Nanobody mutations at the surface of an integration host factor-like domain

The target is an integration host factor-like helix-two turn-helix domain-containing protein from an Actinomycetota bacterium, represented by this sequence: MQNLFFKIDDARLIRQKRAEIKRDLKKGILTVQELFNKGSDKGIDYRKLISNMKLYEIIISLPDFGKVRTEKLMKKLNINYCKRLRGLGKNQERKFFQYFNIGSQINDSK

The starting binder is a 114-residue nanobody: QVQLVESGGGLVQAGGSLRLSCAASGSISKFYRMGWYRQAPGKQRELVAAIARGDIKIYADSVKGRFTLSRDNAKNTVYLQMNSLKPEDTAVYYCNVQSYGSYWGQGTQVTVSS

Here is the predicted structure of the unmutated complex.
């Protein structure tokens, strides 16, 4: 009983943080590059927090990405709409990172 | 493709001011986020200030109250007014704009002497 309450509270906190990420992505307060390049920030391990989120949820939260553009991109990358970040293959992750210039630094003007 | 050209960096005494400019090669209205990052030697690049959707402005805690971010859509230019400069503000400052892709300037050096 007590462990269920702690798990429910933890799950609620996780959902709240994931909802904040999606909202901040939509507003541009958080970029997709920042999300994936910040390992830990203010005690939050972003990679662990988002690992069980669907890639679809992240992409559709980005500005300029509606349902159609998100589906077209995921088909181009050959990534199933149900795929979670932790389940991306090495080539899928590489193509996703390349498309969004994740891991890019200075002199990556496109 | 987008080109960004930073200007306005230089050497200034502590307590002084600088205004950085970032001119874009096209309309900045299509970007949902624009702003400035900085990188000091031996440190990771950090966000300084950004303008997000709805004209929401984001400042690093270390610069709040001292730095002001603004934009001029007619000139396709983003500005960073830096007041009350401190030696720890010494860094290369990079302009960044974001659409579905991320675009960076070449950087401008800011050096604050004691």
């Amino acid at each position: 009983m007590q462990n269920l309450f702690f798990k429910i509270d933890d799950a609620r906190l996780i959902r709240q943080k994931r909802a904040e990420i999606k909202r901040d992505l939509k507003k541009g307060i958080l970029t997709v590059q920042e999300l994936f390049n910040k390992g830990s920030d203010k005690g939050i391990d972003y990679r662990k927090l988002i690992s069980n989120m669907k890639l679809y949820e992240i992409i559709i939260s980005l500005p300029d990405f509606g349902k159609v553009r998100t589906e077209k991109l995921m088909k181009k990358l050959n990534i199933n709409y149900c795929k979670r970040l932790r389940g991306l293959g090495k080539n899928q992750e590489r193509k996703f990172f390349q498309y969004f210039n994740i891991g890019s630094q200075i002199n990556d003007s496109k | 493709q987008v080109q960004l050209v930073e200007s306005g960096g230089g050497l200034v005494q502590a307590g002084g001011s600088l205004r950085l400019s970032c001119a874009a090669s096209g309309s900045i209205s299509k970007f949902y986020r624009m702003g400035w990052y900085r990188q000091a030697p031996g440190k990771q690049r950090e966000l300084v200030a950004a303008i997000a959707r709805g004209d929401i402005k984001i400042y690093a805690d270390s610069v709040k109250g001292r730095f002001t971010l603004s934009r001029d859509n007619a000139k396709n230019t983003v500005y960073l007014q830096m007041n009350s400069l401190k030696p720890e503000d010494t860094a290369v400052y990079y302009c960044n704009v974001q659409s579905y892709g991320s675009y960076w300037g070449q950087g401008t050096q800011v050096t604050v002497s004691s």

The site spans target residues Lys26 to Glu34, the Leu62 to Phe65 loop, Arg69, Tyr99 to Asn101, and Ile106. The binder initially engages it through all three CDR loops and framework residues Tyr37 and Tyr94. Numbering is sequential along each chain, rather than by an antibody scheme.

All structures and binding changes are computed from predicted interfaces, not measured. Each variant is compared with its parent, the best design so far, and its mutations carry forward only if it improves on that parent. Mutations always refer to the binder.

1. Ile58 to Glu, Gln98 to Ile and Ser102 to Thr are predicted to weaken binding greatly. The complex cannot be modelled reliably. In the parent, Ile58 packs against target Ile29, Gln98 hydrogen-bonds to target Gln33, and Ser102 touches that same glutamine. Placing charge beside a hydrophobic residue and removing a polar partner are both plausible costs.

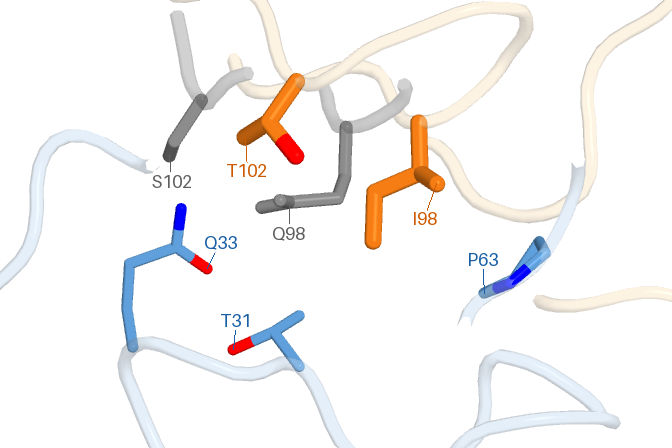
Ser102 to Thr and Gln98 to Ile near target Thr31, Gln33 and Pro63, with old side chains gray, new ones orange and target residues blue. Here and below, any dashes link polar atoms that lie close in one sampled model; some don't hold up in repeat predictions, and the text doesn't count them.

2. Weaker binding is predicted for Lys57 to Leu with Tyr100 to Gly. Position 57 has no stable contact either way. In CDR3, Tyr100 rests against target Phe65 and Tyr99, whereas glycine finds no lasting partner here. The binder shifts, and its Ile56 leaves target Ile29, so lost hydrophobic packing may be responsible.

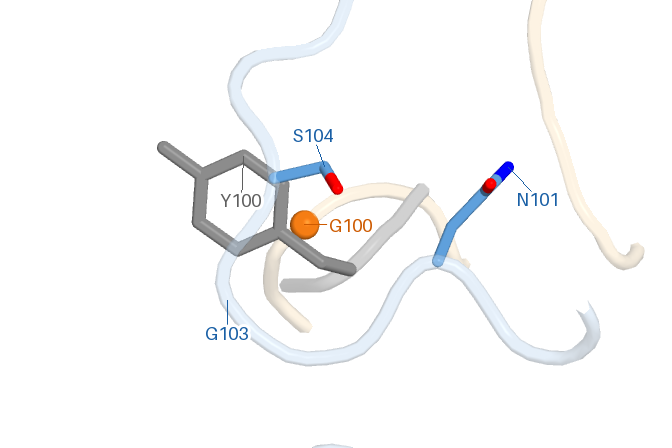
Tyr100 to Gly near target Asn101, Gly103 and Ser104, with the parent superposed on the new pose.

3. Tyr32 to Phe and Ala52 to Asn together weaken predicted binding. No dependable pose emerges. The parent's Tyr32, in CDR1, lies against target Gly28 and Pro63, and its Ala52, in CDR2, also meets Gly28. Asparagine may crowd this close approach, although the missing tyrosine hydroxyl could also matter.

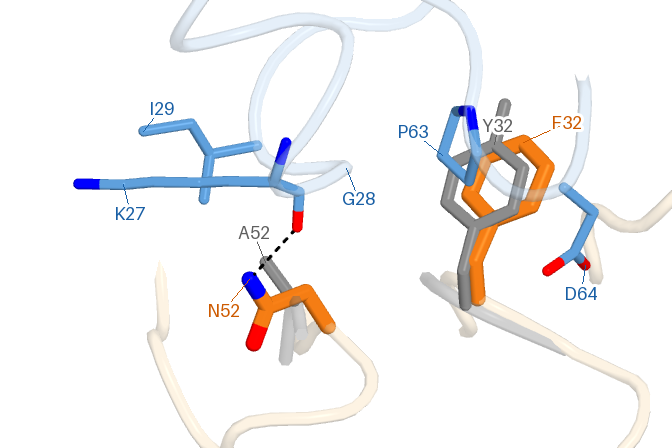
Tyr32 to Phe and Ala52 to Asn beside target Lys27, Gly28, Ile29 and Pro63.

4. Combining Arg53 to Phe with Tyr100 to Met is predicted to weaken binding sharply. The binder's placement becomes uncertain. The parent's Arg53 touches target Lys27 and Pro63 and shares a backbone hydrogen bond with the lysine. Phenylalanine may suit this polar edge poorly, while methionine may not reproduce the tyrosine's aromatic packing.

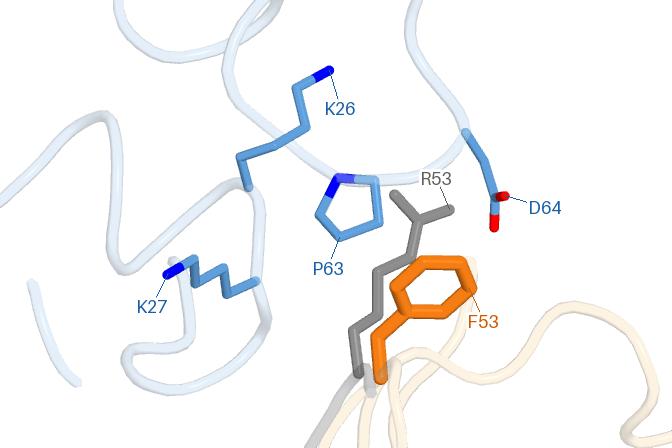
Arg53 to Phe, overlaid on the parent's pose, near target Lys26, Lys27, Pro63 and Asp64.

5. Gln98 to Asn with Tyr100 to Gly is predicted to strengthen binding, and this variant becomes the parent. The shorter amide still touches target Thr31 and hydrogen-bonds to target Gln33. Gly100 gives up the aromatic packing, but its backbone now bonds to Gln33 too. Since glycine makes no such bond in variant 2, its value probably depends on its neighbours, perhaps Asn98.

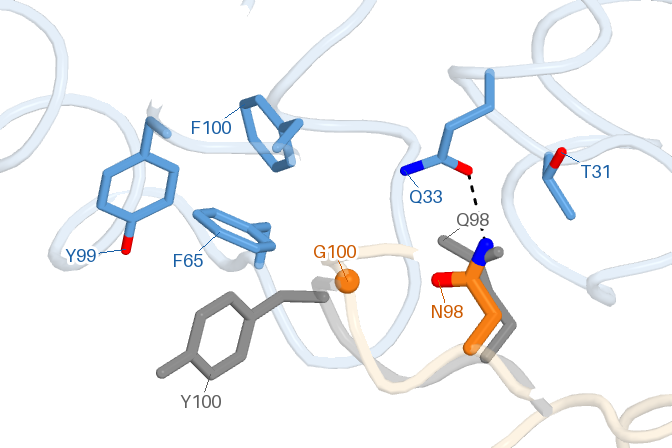
Tyr100 to Gly and Gln98 to Asn among target Thr31, Gln33, Phe65, Tyr99 and Phe100.

6. A large loss of predicted binding follows Tyr32 to Trp, Arg33 to Gln and Gly100 to Arg. No credible arrangement is found. The parent's Arg33, in CDR1, hydrogen-bonds to the backbone of target Gly28 and Ile29 and forms a salt bridge with target Glu34. Glutamine lacks the charge and reach for that role, and the other mutations add bulk.

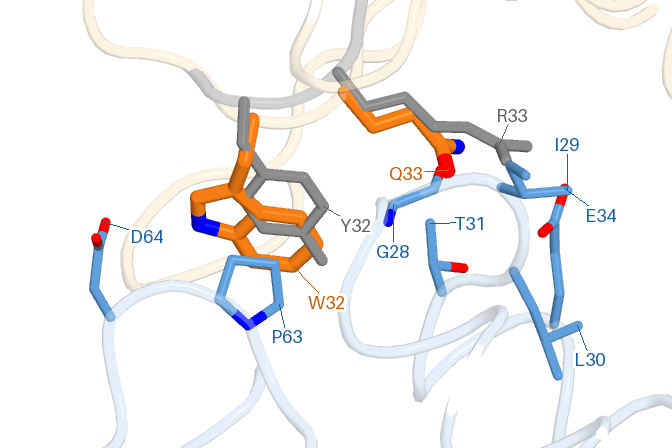
Tyr32 to Trp and Arg33 to Gln, overlaid on the parent's pose, near target Gly28, Ile29, Glu34 and Pro63.

7. Arg53 to Asn and Asn98 to Glu are predicted to weaken binding. Asn53 only grazes the target, losing the backbone bond to Lys27 and the salt bridge this parent makes with Asp64. Glu98 still touches target Thr31 but no longer bonds to Gln33. As the binder shifts, its Gly100 switches from target Gln33 to Asp64, and its Ser102 loses target Gln33 and Asn101. The thinner polar network probably explains the decline.

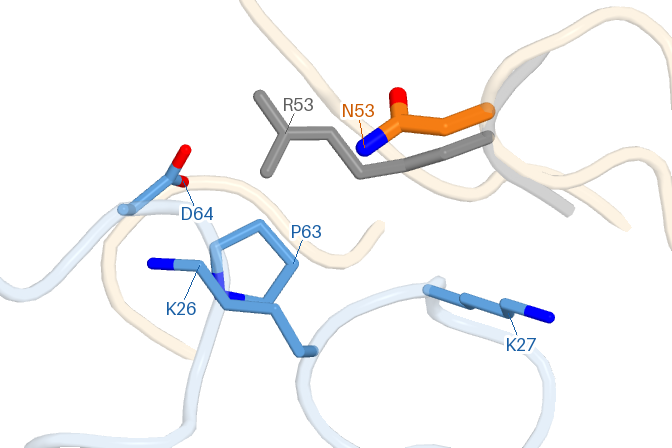
Arg53 to Asn beside target Lys26, Lys27, Pro63 and Asp64.

8. With Arg33 to Pro, Ala52 to Tyr and Arg53 to Ser, predicted binding weakens severely. The geometry is unresolved. Proline cannot supply Arg33's hydrogen bonds or salt bridge, tyrosine may be too large against target Gly28, and serine cannot form Arg53's salt bridge with target Asp64.

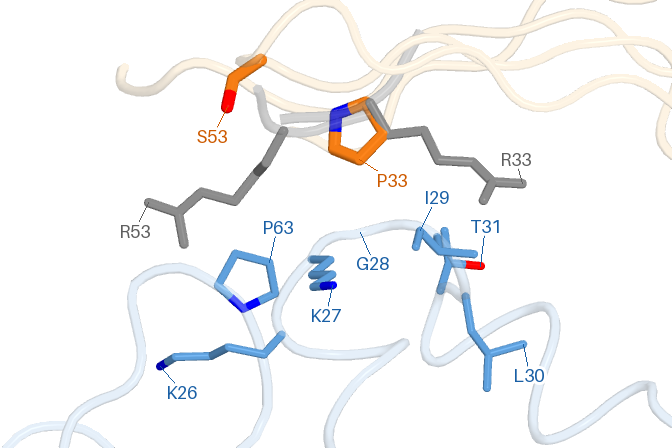
Arg53 to Ser and Arg33 to Pro, overlaid on the parent's pose, along target Lys26 to Thr31.

9. Tyr32 to Leu plus Gly100 to Asn is predicted to weaken binding substantially. The model settles on no clear pose. Leucine replaces the ring lying against target Gly28 and Pro63. Asparagine may disfavour the backbone conformation that lets Gly100 bond to target Gln33.

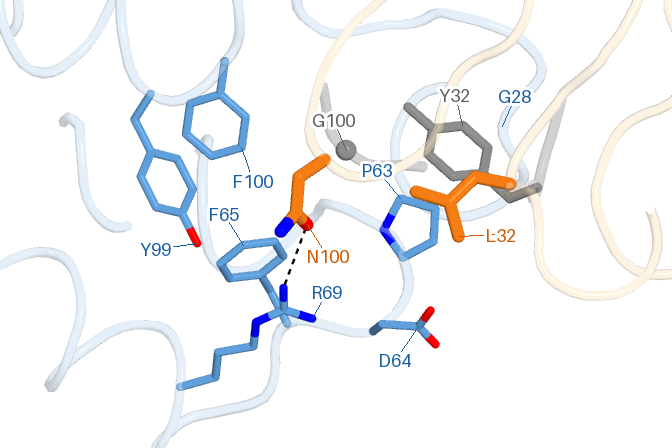
Gly100 to Asn and Tyr32 to Leu near target Gly28, Pro63, Phe65 and Tyr99.

10. Stronger binding is predicted for Tyr32 to Arg, Ile58 to Leu and Gly101 to Leu, which all carry forward. Arg32 makes no persistent contact, and Leu58 preserves packing against target Ile29. Where Gly101 merely brushes the surface, leucine packs against target Tyr99 and Phe100, a plausible source of the gain. The pose shifts: binder Ser99 gains packing and a backbone hydrogen bond with target Asp64, and binder Gln39 reaches target Ile106. Meanwhile, Arg53 loses target Pro63 and Asp64, and Ser102 loses its bond to target Asn101.

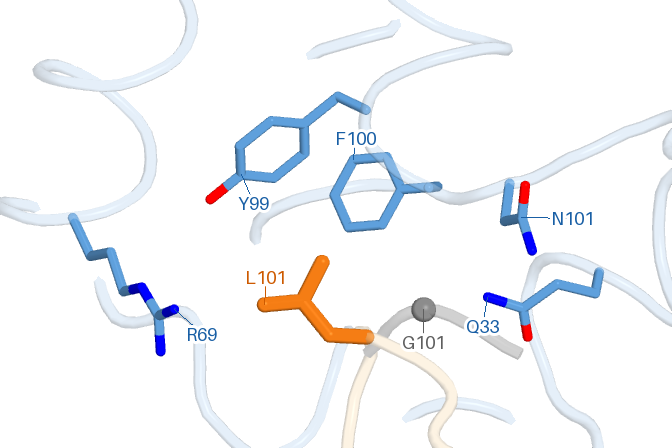
Gly101 to Leu beside target Gln33, Arg69, Tyr99, Phe100 and Asn101.

11. Arg33 to Phe, Ser99 to Val and Leu101 to Met weaken predicted binding markedly. No trustworthy complex results. Phenylalanine cannot pair with target Glu34, branched valine may disturb Ser99's backbone bond to target Asp64, and flexible methionine may fit the target's aromatic patch less well than leucine.

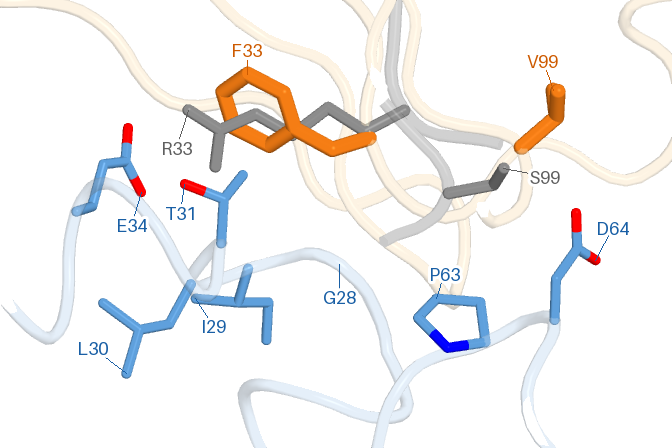
Arg33 to Phe and Ser99 to Val, overlaid on the parent's pose, near target Gly28, Ile29, Glu34 and Asp64.

12. Leu58 to Ile, Asn98 to Gln and Gly100 to Ser are predicted to weaken binding greatly. The pose is indeterminate. Ile58 and Gln98 both make good contacts in the starting design, but the remodelled CDR3 may need the shorter Asn98 and flexible Gly100 for its bonds to target Gln33.

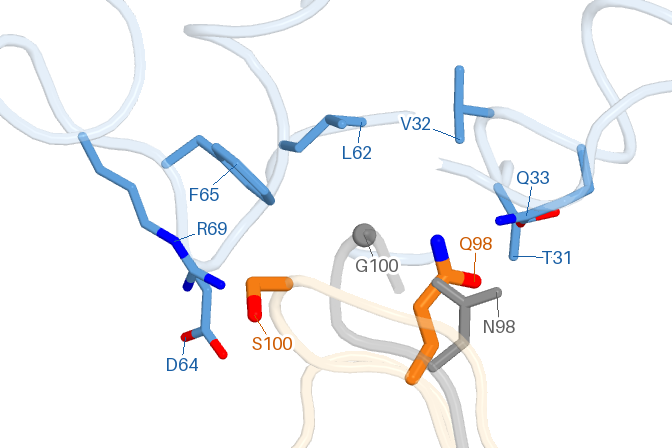
Gly100 to Ser and Asn98 to Gln, overlaid on the parent's pose, near target Thr31, Gln33 and Phe65.

13. Binding is expected to be much weaker with Arg33 to Ser, Gly100 to Tyr and Ser102 to Tyr. The binder cannot be placed with confidence. Serine lacks Arg33's charge and reach, while two rings replace small residues beside target Gln33. Tyr100, accommodated originally, may no longer fit alongside Leu101.

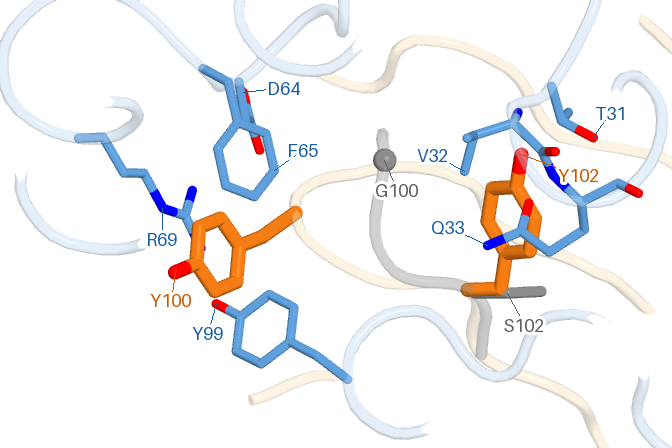
Gly100 to Tyr and Ser102 to Tyr, overlaid on the parent's pose, near target Gln33, Phe65 and Tyr99.

14. Arg33 to Val, Ile56 to Thr and Ser102 to Leu bring a steep fall in predicted binding. No reliable interface is obtained. Valine cannot make Arg33's polar bonds, and threonine offers target Ile29 less hydrophobic surface. Ser102 hardly contacts the target, so its contribution is unclear.

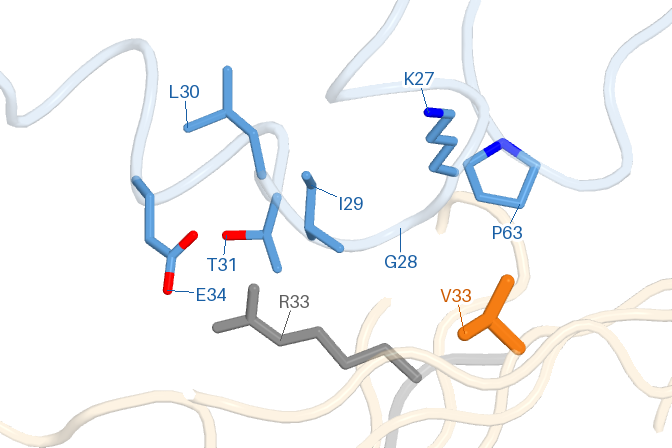
Arg33 to Val beside target Gly28, Ile29, Thr31 and Glu34.

15. Reverting Asn98 to Gln and Leu101 to Gly is predicted to weaken binding considerably. The pose becomes doubtful even though Arg33 and Gly100 remain. Glycine removes the side chain covering target Tyr99 and Phe100, and the longer amide may misalign with target Gln33.

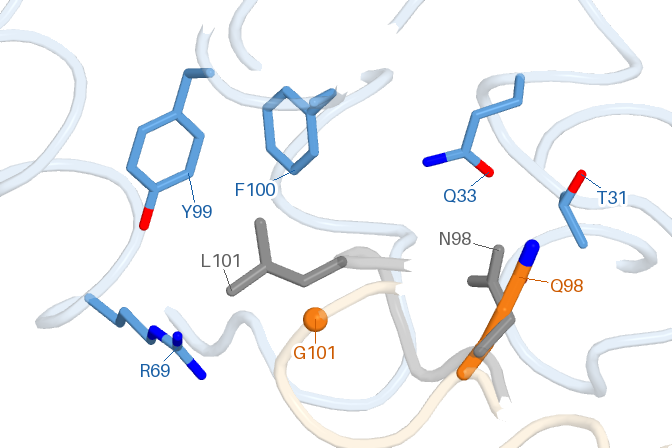
Leu101 to Gly and Asn98 to Gln, overlaid on the parent's pose, near target Gln33, Tyr99 and Phe100.

16. For Ser29 to Val, Gly100 to Lys and Leu101 to Ala, the model predicts far weaker binding. It yields no convincing pose. Ser29, in CDR1, only skims target Asp64, making CDR3 the likelier cause: lysine adds bulk and charge near target Arg69, while alanine offers little to the aromatic patch.

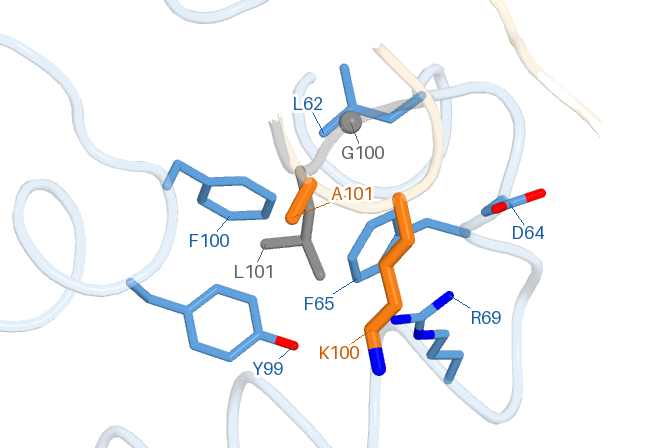
Gly100 to Lys and Leu101 to Ala, overlaid on the parent's pose, near target Arg69, Tyr99 and Phe100.

17. Arg33 to Gln, Ser99 to Trp and Leu101 to Tyr are predicted to weaken binding sharply. The binding mode is uncertain. Glutamine again removes the charge facing target Glu34, and the rings may crowd target Asp64, Tyr99 and Phe100, where serine and leucine fit.

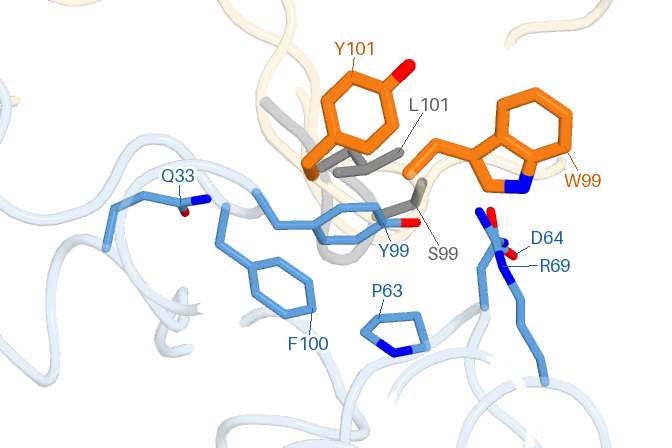
Leu101 to Tyr and Ser99 to Trp, overlaid on the parent's pose, near target Asp64, Tyr99 and Phe100.

18. Predicted binding is much weaker after Arg33 to His, Gly100 to Ser and Leu101 to Val. No well-defined complex appears. Histidine, short and mostly neutral, is unlikely to replace arginine at target Glu34. Serine restricts the CDR3 backbone, and valine may fall short of the target's aromatic rings.

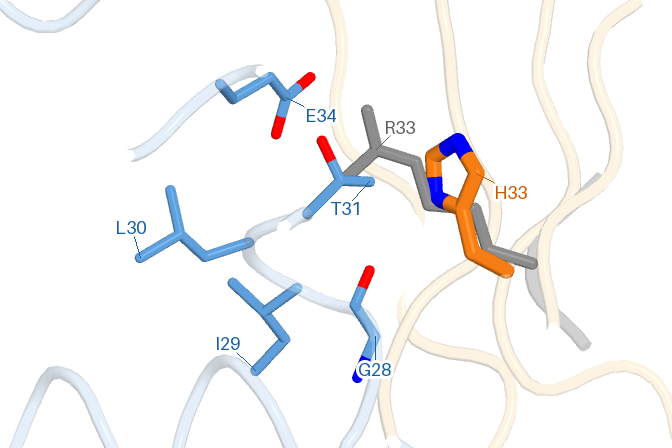
Arg33 to His, overlaid on the parent's pose, beside target Gly28, Ile29, Thr31 and Glu34.

19. Met34 to Leu, Arg53 to Asp and Ser102 to Ala are predicted to strengthen binding and are retained. Position 34 remains without a stable contact, and position 102 stays peripheral. Asp53 keeps the packing and backbone bond with target Lys27. Binder Arg32 now touches that lysine too, while binder Gln39 leaves target Ile106. Negative charge may suit target Lys26 and Lys27, but no salt bridge appears, and the contacts do not fully explain the gain.

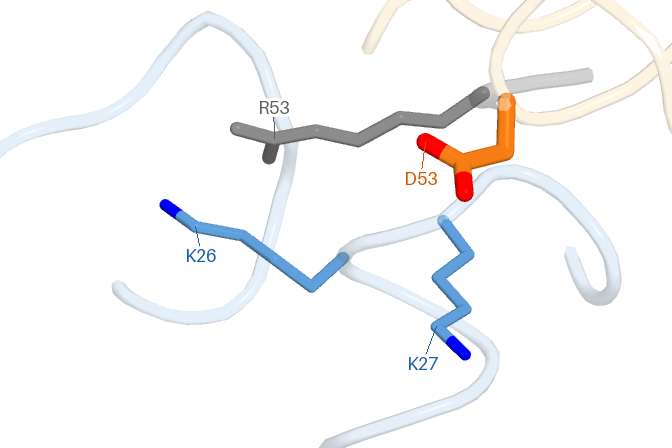
Arg53 to Asp beside target Lys26 and Lys27.

Variant 19 is the best design overall, with a confidently modelled interface and much stronger predicted binding than the start. It carries Arg32, Leu34, Asp53, Leu58, Asn98, Gly100, Leu101 and Ala102 as its mutations: QVQLVESGGGLVQAGGSLRLSCAASGSISKFRRLGWYRQAPGKQRELVAAIADGDIKLYADSVKGRFTLSRDNAKNTVYLQMNSLKPEDTAVYYCNVNSGLAYWGQGTQVTVSS

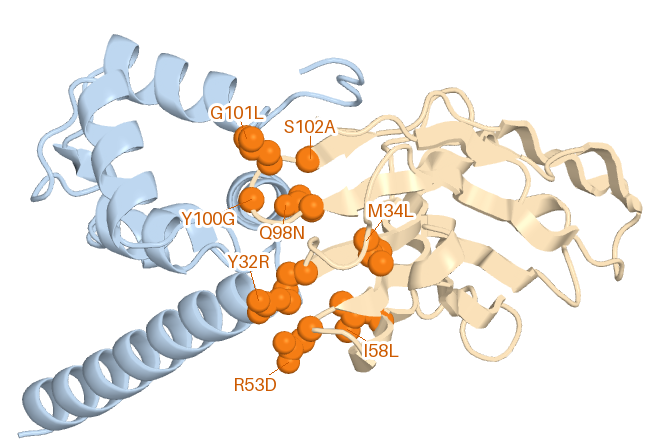
The final complex, with the target pale blue, the binder pale orange and side chains that differ from the start as orange spheres.

Because no mutation is tested alone, individual preferences remain inferences. Along the target's Lys27 to Glu34 stretch, the predictions favour binder Arg33, which links the Gly28 and Ile29 backbone to Glu34, with binder Tyr37 also bonding to that glutamate. Every variant replacing Arg33 is predicted to bind far more weakly. CDR2 appears to need small Ala52 against target Gly28, aliphatic residues at 56 and 58 against target Ile29, and a backbone bond from position 53 to target Lys27, which aspartate preserves.

In CDR3, the predictions favour the short amide of Asn98 and the backbone of Gly100 at target Gln33, small Ser99 at target Asp64, and Leu101 against target Tyr99 and Phe100. They argue against removing Arg33, enlarging positions 52, 99 or 100, placing polar side chains against target Ile29, or shrinking Leu101 once this arrangement is established.